Mutating a nanobody against a bacterial four helix bundle protein

The target is a bacterial four helix bundle protein, or possibly one domain of it: MQDFRNLEVWKLAHQFTLIVYEVTKVFPGDERFGLVSQLRRASCSIGSNLAEGCGRGSDADFARFVQMSQGSASEVDYQLLLSRDLGFLPDEEYQTITEKLGSTRRMLNALLSRLRKS

The starting binder is a nanobody (VHH): QVQLVESGGGLVQAGGSLRLSCAASGSTSSLHAMGWYRQAPGKQRELVAAIYSSGIPLYGDFVKGRFTISRGNAKNTVYLQMNSLSVEDTAVYYCAASTDERRSGGFAYWGQGTQVTVSS

Structure prediction before any mutation:
Amino acid sequence: MQDFRNLEVWKLAHQFTLIVYEVTKVFPGDERFGLVSQLRRASCSIGSNLAEGCGRGSDADFARFVQMSQGSASEVDYQLLLSRDLGFLPDEEYQTITEKLGSTRRMLNALLSRLRKS
Amino acid sequence: QVQLVESGGGLVQAGGSLRLSCAASGSTSSLHAMGWYRQAPGKQRELVAAIYSSGIPLYGDFVKGRFTISRGNAKNTVYLQMNSLSVEDTAVYYCAASTDERRSGGFAYWGQGTQVTVSS
């Protein structure tokens, strides 16, 4: 078993999630239990699935949890786009945050590839 | 209302360093974020760095670890330490701020800008 704190992709996912919490603080109050809650839950799931996978006994189980993290990242990608289109997230912040999500997704792909040992 | 005053711009040789400062005054108790944007002639404005009231930073990808944003002790001042400067960093740098009292996103308050010029 690995300590998830040593995974570079987990470090990126964690920092990304902290940014999501910050930017959603200024979303409209009406979104507190809507888009704010959904974004925070989905972004947190990226790191949570990685941590759970580290606690598993096989690379096959770990790979399953990495795939769950990939799914959560796709969900966040859409929710960020929606946030920009609704006017909650300015274009420049949206671009920078999406680039960080992109980096996290590329590292998830690389990790999954390593675990599957093609 | 928030007023922003920038300082620290100027001319510097490639490879050198500059430190930009921005002081906020006025209704600063609701500041959510402060940061730096830049715009070179003929280019679109881009985010350089932001720092949220929690101390969490966000950097543009082009920064690549060369710049560090920080807040002063009173939290109404932000600094941008710029190291390893290259000619591509030549631009007008703007301090910007947002408050948690806004309903539309984005940085509502802007300084007048300070020129940074990097010579080769």

Residues are numbered sequentially along each chain, without an antibody numbering scheme. All structures and binding outcomes described here come from computation, and none has been measured.

The site spans two helical stretches of the target. One presents hydrophobic Leu18, Ile19, Val23 and Val26 alongside charged Glu22 and Lys25, and meets the binder's CDR1 and CDR2. The other presents Glu92, Glu93, Thr96, Glu99 and Lys100 to the binder's framework and parts of CDR2 and CDR3. Each variant is made from, and compared with, the best design so far, called the incumbent.

1. The first variant combines H32V, L58D and R103Y. Binder His32 hydrogen-bonds to the backbone of target Glu22 and rests against Lys25 and Val26; binder Leu58 lies across target Ile19, Thr96 and Lys100; binder Arg103 grazes target Pro28 and Gly29. The variant is predicted to bind far more weakly and is discarded. Its placement on the target is too uncertain to give contacts. Putting a carboxylate beside target Ile19 is plausibly costly, but the three effects cannot be separated.

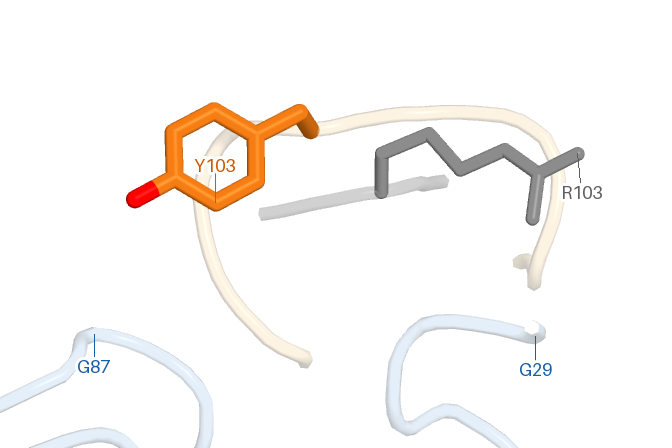
R103Y near target Gly29 and Gly87, with the variant laid onto the earlier design's pose; the old side chain is gray, the new one orange and target residues blue. The close-ups each come from a single predicted structure, whose polar contacts are dashed; some don't hold up in repeat predictions, and the text doesn't count them.

2. S98T adds a methyl group to a CDR3 serine that has no persistent contact with the target. Predicted binding is much tighter, and this variant becomes the incumbent. Thr98 only brushes target Val26, while binder His32 gains packing against target Glu22 and binder Tyr52 loses it against target Val23. So light a contact hardly explains the gain; the branched side chain may help settle the neighbouring loops.

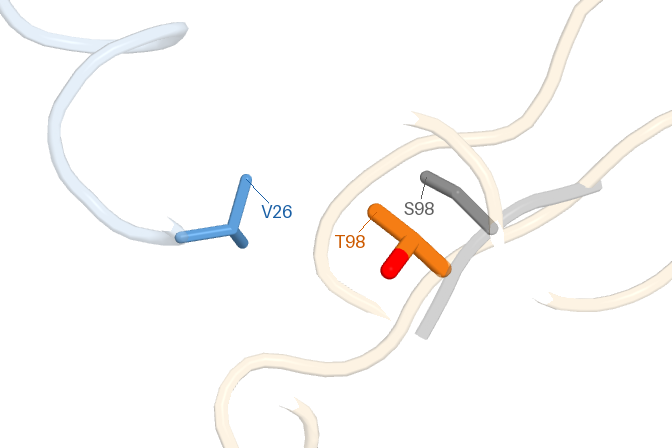
S98T beside target Val26.

3. S104G removes the side chain of a CDR3 residue whose backbone hydrogen-bonds to that of target Val26. The variant is predicted to bind more weakly, so Ser104 stays. Gly104 merely skims target Gly87, and binder Gly105 also loses its backbone bond to target Val26. Binder Tyr52 regains contacts with target Val23 and Glu93, but some packing is lost elsewhere. Glycine's flexibility probably loosens a loop that binds through its main chain.

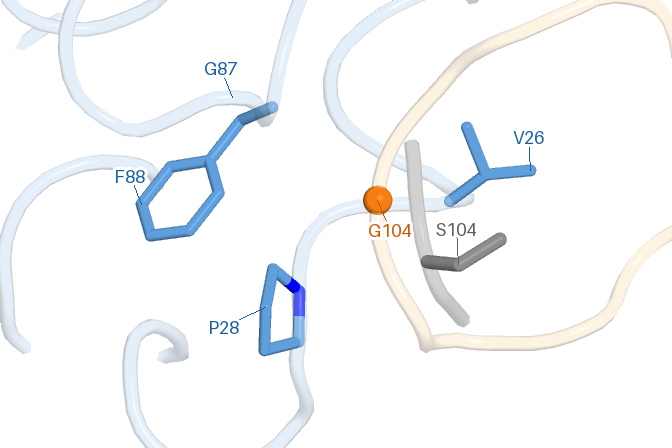
S104G with target Val26, Pro28, Gly87 and Phe88.

4. S54G, T98A and R102S come together. In CDR2, Ser54 hydrogen-bonds to target Glu22, while CDR3 residues Thr98 and Arg102 lightly touch target Val26. Much weaker binding is predicted, and none of the three is kept. Gly54 bonds to Glu22 through its backbone, Ala98 still grazes Val26, and Ser102 makes no lasting contact. Binder His32 and Gly105 lose their hydrogen bonds to the target backbone, suggesting a disturbance that spreads beyond the mutated positions.

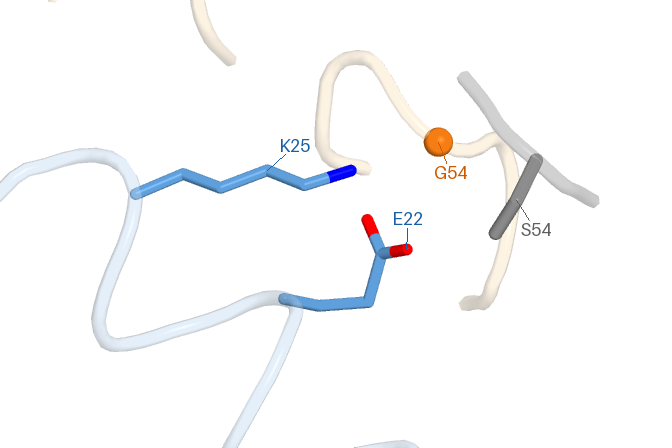
S54G with target Glu22 and Lys25.

5. S54L alone replaces the binder hydroxyl that bonds to target Glu22 with a bulky hydrophobic group. This variant is predicted to bind far more weakly and is set aside. Leu54 presses against Glu22 and bonds to it through the backbone. Binder Tyr52 and Ile56 gain hydrophobic contacts, but binder Tyr59 loses its backbone bond to target Lys100. The likely lesson is that extra packing cannot replace a small polar partner for the carboxylate.

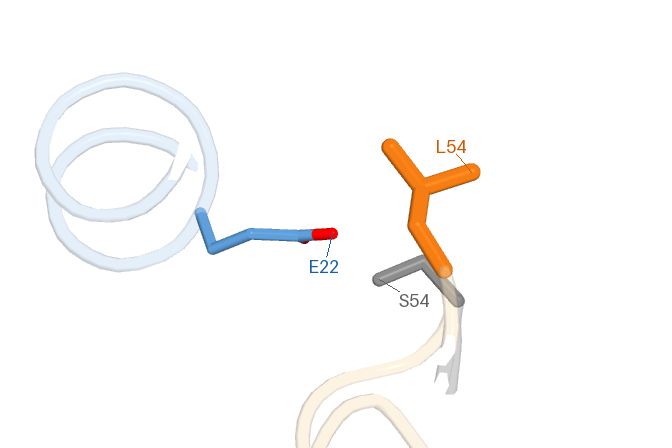
S54L beside target Glu22.

6. H32L, P57L and T98A alter all three CDRs. Binder His32 lies against target Glu22, Lys25 and Val26 and bonds to the Glu22 backbone; binder Pro57 and Thr98 just reach target Ile19 and Val26, respectively. The variant is predicted to bind about as tightly as the incumbent, which stays. Leu32 retains only the packing against Lys25, while Leu57 and Ala98 keep their marginal contacts. The contacts do not explain why losing the histidine's bond is tolerated, though the mutations may offset one another.

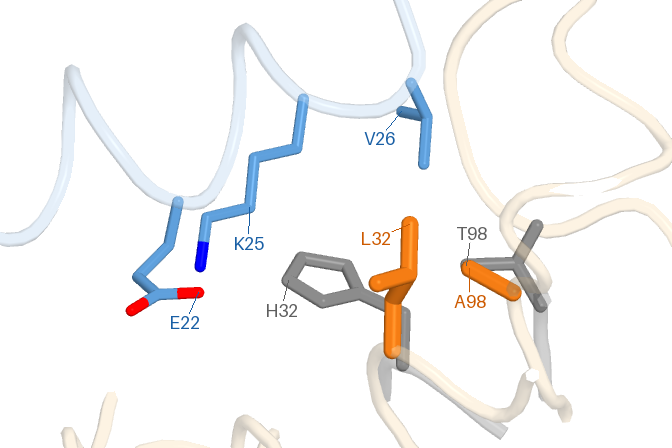
H32L and T98A with target Glu22, Lys25 and Val26.

7. I56T puts a smaller, polar residue in CDR2, where isoleucine sits against target Leu18 and Glu22. The prediction is for much weaker binding, and Ile56 is retained. Thr56 makes only glancing contact with target Leu18, Ile19 and Glu22, although binder Tyr52 regains target Val23. Threonine keeps the branched shape but probably lacks the hydrocarbon surface needed to cover this part of the helix.

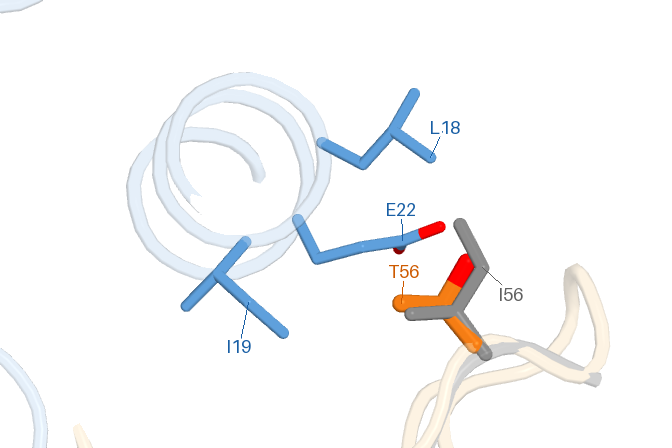
I56T with target Leu18, Ile19 and Glu22.

8. H32D introduces an acid in CDR1, where histidine bonds to the backbone of target Glu22 and contacts Glu22, Lys25 and Val26. The variant is predicted to bind far more weakly and is dropped. Asp32 keeps none of these interactions and brings its negative charge close to that of Glu22. Binder Gly105 also loses its bond to target Val26, and binder Leu47 its packing against target Glu92. Repulsion probably compounds the lost contacts.

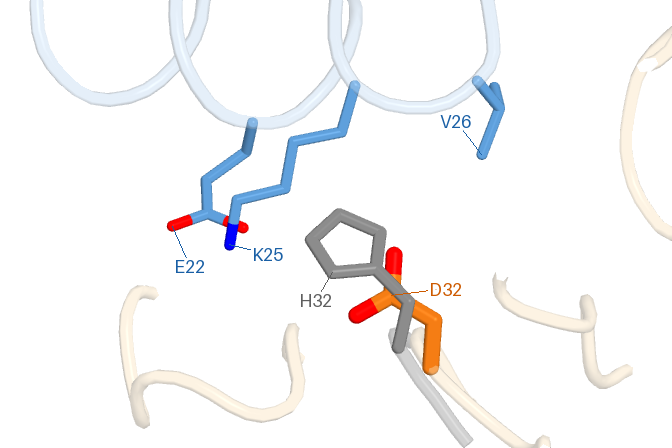
H32D with target Glu22, Lys25 and Val26.

9. Y52F, P57A and L58Y all fall in CDR2. Binder Tyr52 leans on target Glu22, binder Pro57 grazes target Ile19, and binder Leu58 spans target Ile19, Thr96 and Lys100. Computed binding is far weaker, leaving the incumbent unchanged. No reliable bound arrangement emerges. Tyrosine may be too large for the space that leucine fills between the helices, but the missing hydroxyl at 52 or a looser backbone at 57 could also contribute.

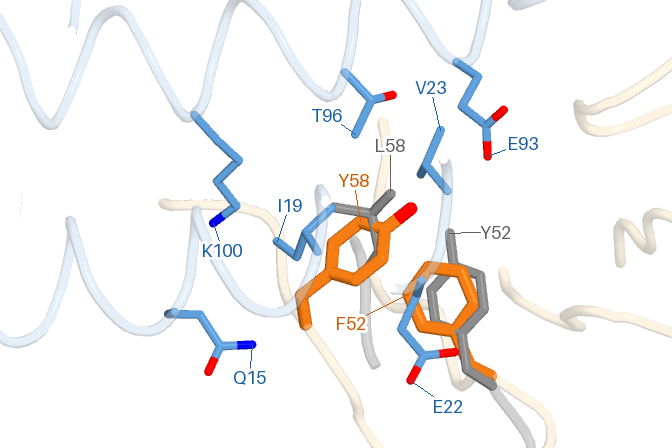
L58Y and Y52F with target Gln15, Ile19, Glu22, Val23, Glu93, Thr96 and Lys100.

10. S54K, I56L and S104R change three binder contacts: Ser54 bonds to target Glu22, Ile56 covers target Leu18 and Glu22, and Ser104 pairs its backbone with that of target Val26. This combination is predicted to bind much more weakly and is not kept. The complex cannot be modelled with confidence, so the cause is unresolved. Although lysine complements glutamate in charge, it may be too long for the place serine occupies.

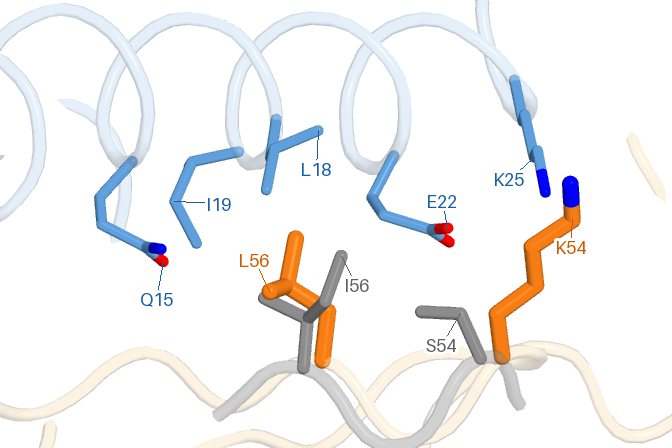
I56L and S54K with target Gln15, Leu18, Ile19, Glu22 and Lys25.

11. S30G, P57M and D100E change one residue in each CDR. Binder Ser30 has no stable target contact, while binder Pro57 and Asp100 lightly touch target Ile19 and Val26, respectively. The variant is predicted to bind more tightly and becomes the incumbent, carrying all three mutations along with S98T. Glu100 forms a salt bridge with target Lys25, whereas Gly30 and Met57 add no contacts. Glutamate's extra methylene probably brings the charge within reach, although its contribution is not isolated.

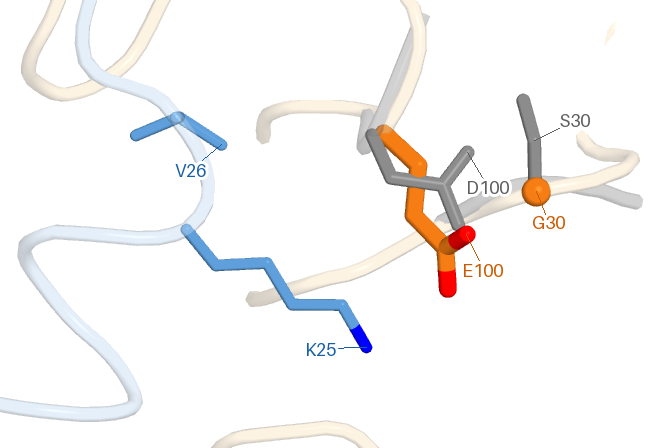
D100E and S30G with target Lys25 and Val26.

12. H32K, M57A and E100D replace the binder histidine that contacts target Glu22, Lys25 and Val26, the methionine that skims target Ile19, and the glutamate paired with target Lys25. Binding is predicted to be far weaker, and the incumbent stands. Lys32 contacts only Val26, Ala57 still skims Ile19, and Asp100 loses the salt bridge. Binder Arg103 also gives up its packing against target Val26 and its bonds to the backbone of target Lys25 and Phe27. The losses in CDR1 and CDR3 may well add together.

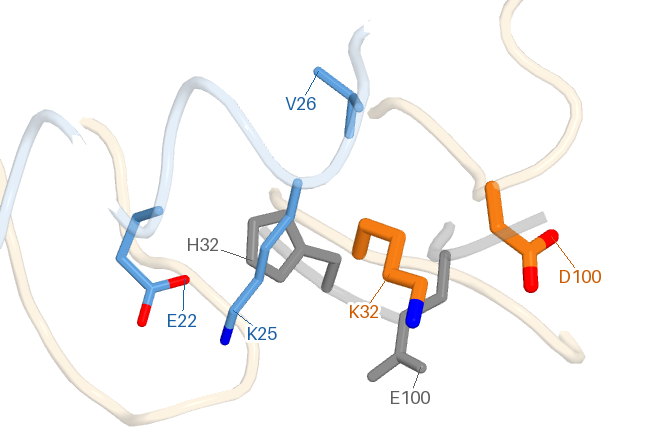
H32K and E100D with target Glu22, Lys25 and Val26.

13. F107Y adds a hydroxyl to the CDR3 ring that rests against target Glu93. The variant is predicted to bind more weakly, so phenylalanine remains. Tyr107 rests against the same residue, and the contacts offer no explanation. One possibility is that the hydroxyl sheds water without finding a hydrogen-bond partner.

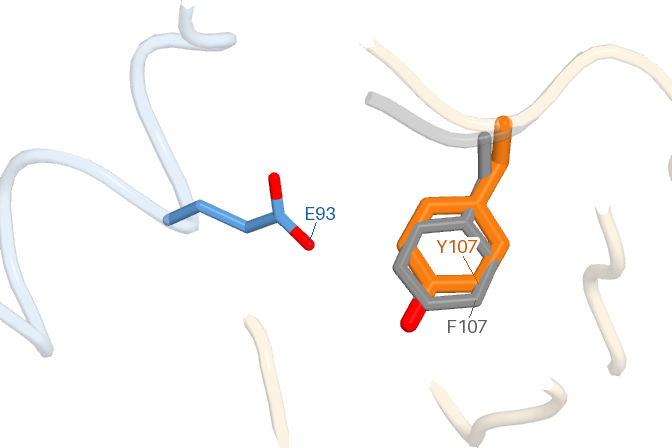
F107Y beside target Glu93.

14. Y59D places an acid at a CDR2 position whose backbone hydrogen-bonds to target Lys100. Predicted binding is essentially unchanged, and the incumbent keeps Tyr59. Asp59 preserves that bond and adds a salt bridge to the same lysine. Binder Ile56 gains packing against target Ile19, and binder Asp61 a backbone bond to target Glu99. Since Asp61 already pairs with target Lys100, a second acid may have little to add.

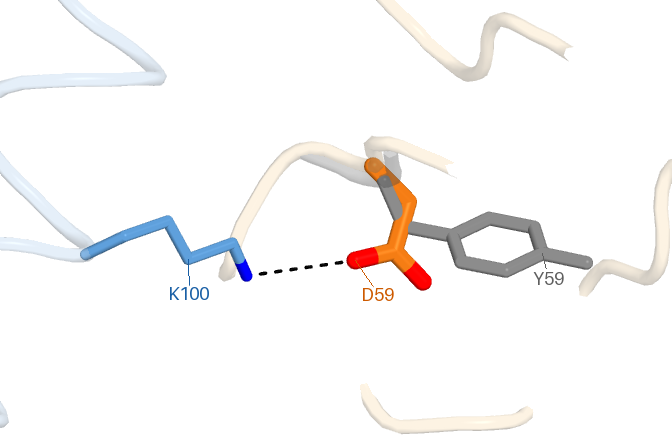
Y59D beside target Lys100.

15. H32L, S54D and R102F are made together. Binder His32 and Ser54 both hydrogen-bond to target Glu22, with the histidine also lying against target Lys25 and Val26, and binder Arg102 grazes Val26. The variant is predicted to bind far more weakly and is discarded. It has no dependable placement on the target. Repulsion between binder Asp54 and target Glu22 is a reasonable suspicion, though either accompanying mutation could share responsibility.

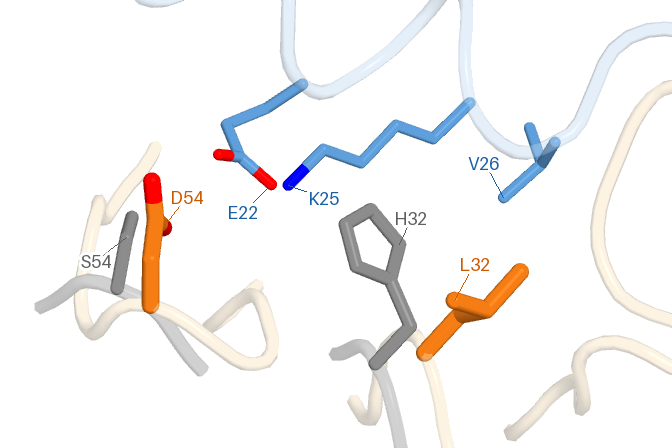
H32L and S54D with target Glu22, Lys25 and Val26.

16. H32L on its own replaces the binder ring that bonds to the backbone of target Glu22 and lies against Glu22, Lys25 and Val26. Much weaker binding is predicted, and His32 stays. Leu32 contacts only Val26; binder Thr98 now packs there too, but binder Arg103 loses its bond to the backbone of target Phe27. Leucine cannot supply the histidine's hydrogen bond, yet it is tolerated in variant 6. Its cost therefore seems to depend on the surrounding binder sequence, which differs there at positions 30, 57, 98 and 100.

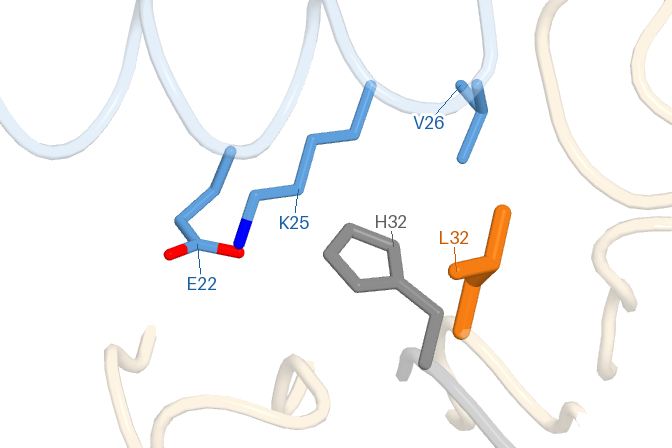
H32L with target Glu22, Lys25 and Val26.

The best design overall is variant 11, which carries S30G, P57M, S98T and D100E. It is predicted to bind far more tightly than the starting nanobody, and its interface is modelled with confidence.

Its sequence is: QVQLVESGGGLVQAGGSLRLSCAASGSTSGLHAMGWYRQAPGKQRELVAAIYSSGIMLYGDFVKGRFTISRGNAKNTVYLQMNSLSVEDTAVYYCAATTEERRSGGFAYWGQGTQVTVSS

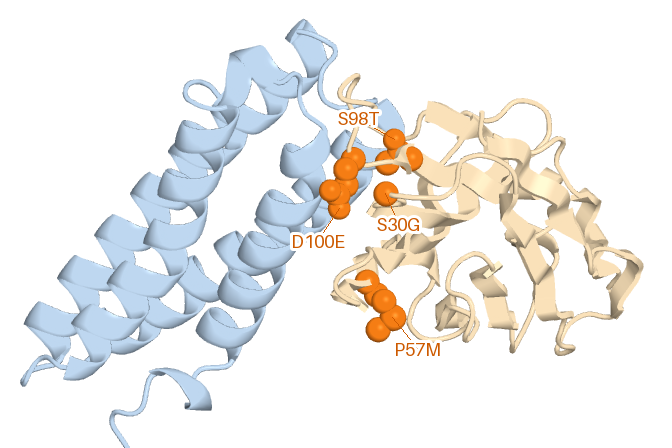
The whole final complex, with the target pale blue, the binder pale orange and the side chains that differ from the start as orange spheres.

The predictions favor a binder that surrounds target Glu22 with hydrogen-bond donors and covers the hydrophobic surface beside it. On the binder, this means histidine at 32, a small hydroxyl-bearing serine at 54 and isoleucine at 56. Tyr52 and the helix-bridging Leu58 complete this patch, although they are changed only in combinations. In CDR3, the predictions favor threonine over serine at 98, phenylalanine over tyrosine at 107 and, less certainly, a glutamate at 100 long enough to reach target Lys25. Keeping Ser104 appears to support the loop in which binder Arg103 and Gly105 bond to the target backbone around Val26. Framework residues Tyr37, Arg45, Leu47 and Asp61, never mutated here, hold the other helix through packing and salt bridges to target Glu92 and Lys100.

The predictions disfavor an acid close to target Glu22 and, on the binder, bulk at 54, a smaller polar residue at 56 and glycine at 104. Additional contacts do not by themselves promise tighter predicted binding, and the favored changes lie at the margins of the interface, where they leave its central side chains in place.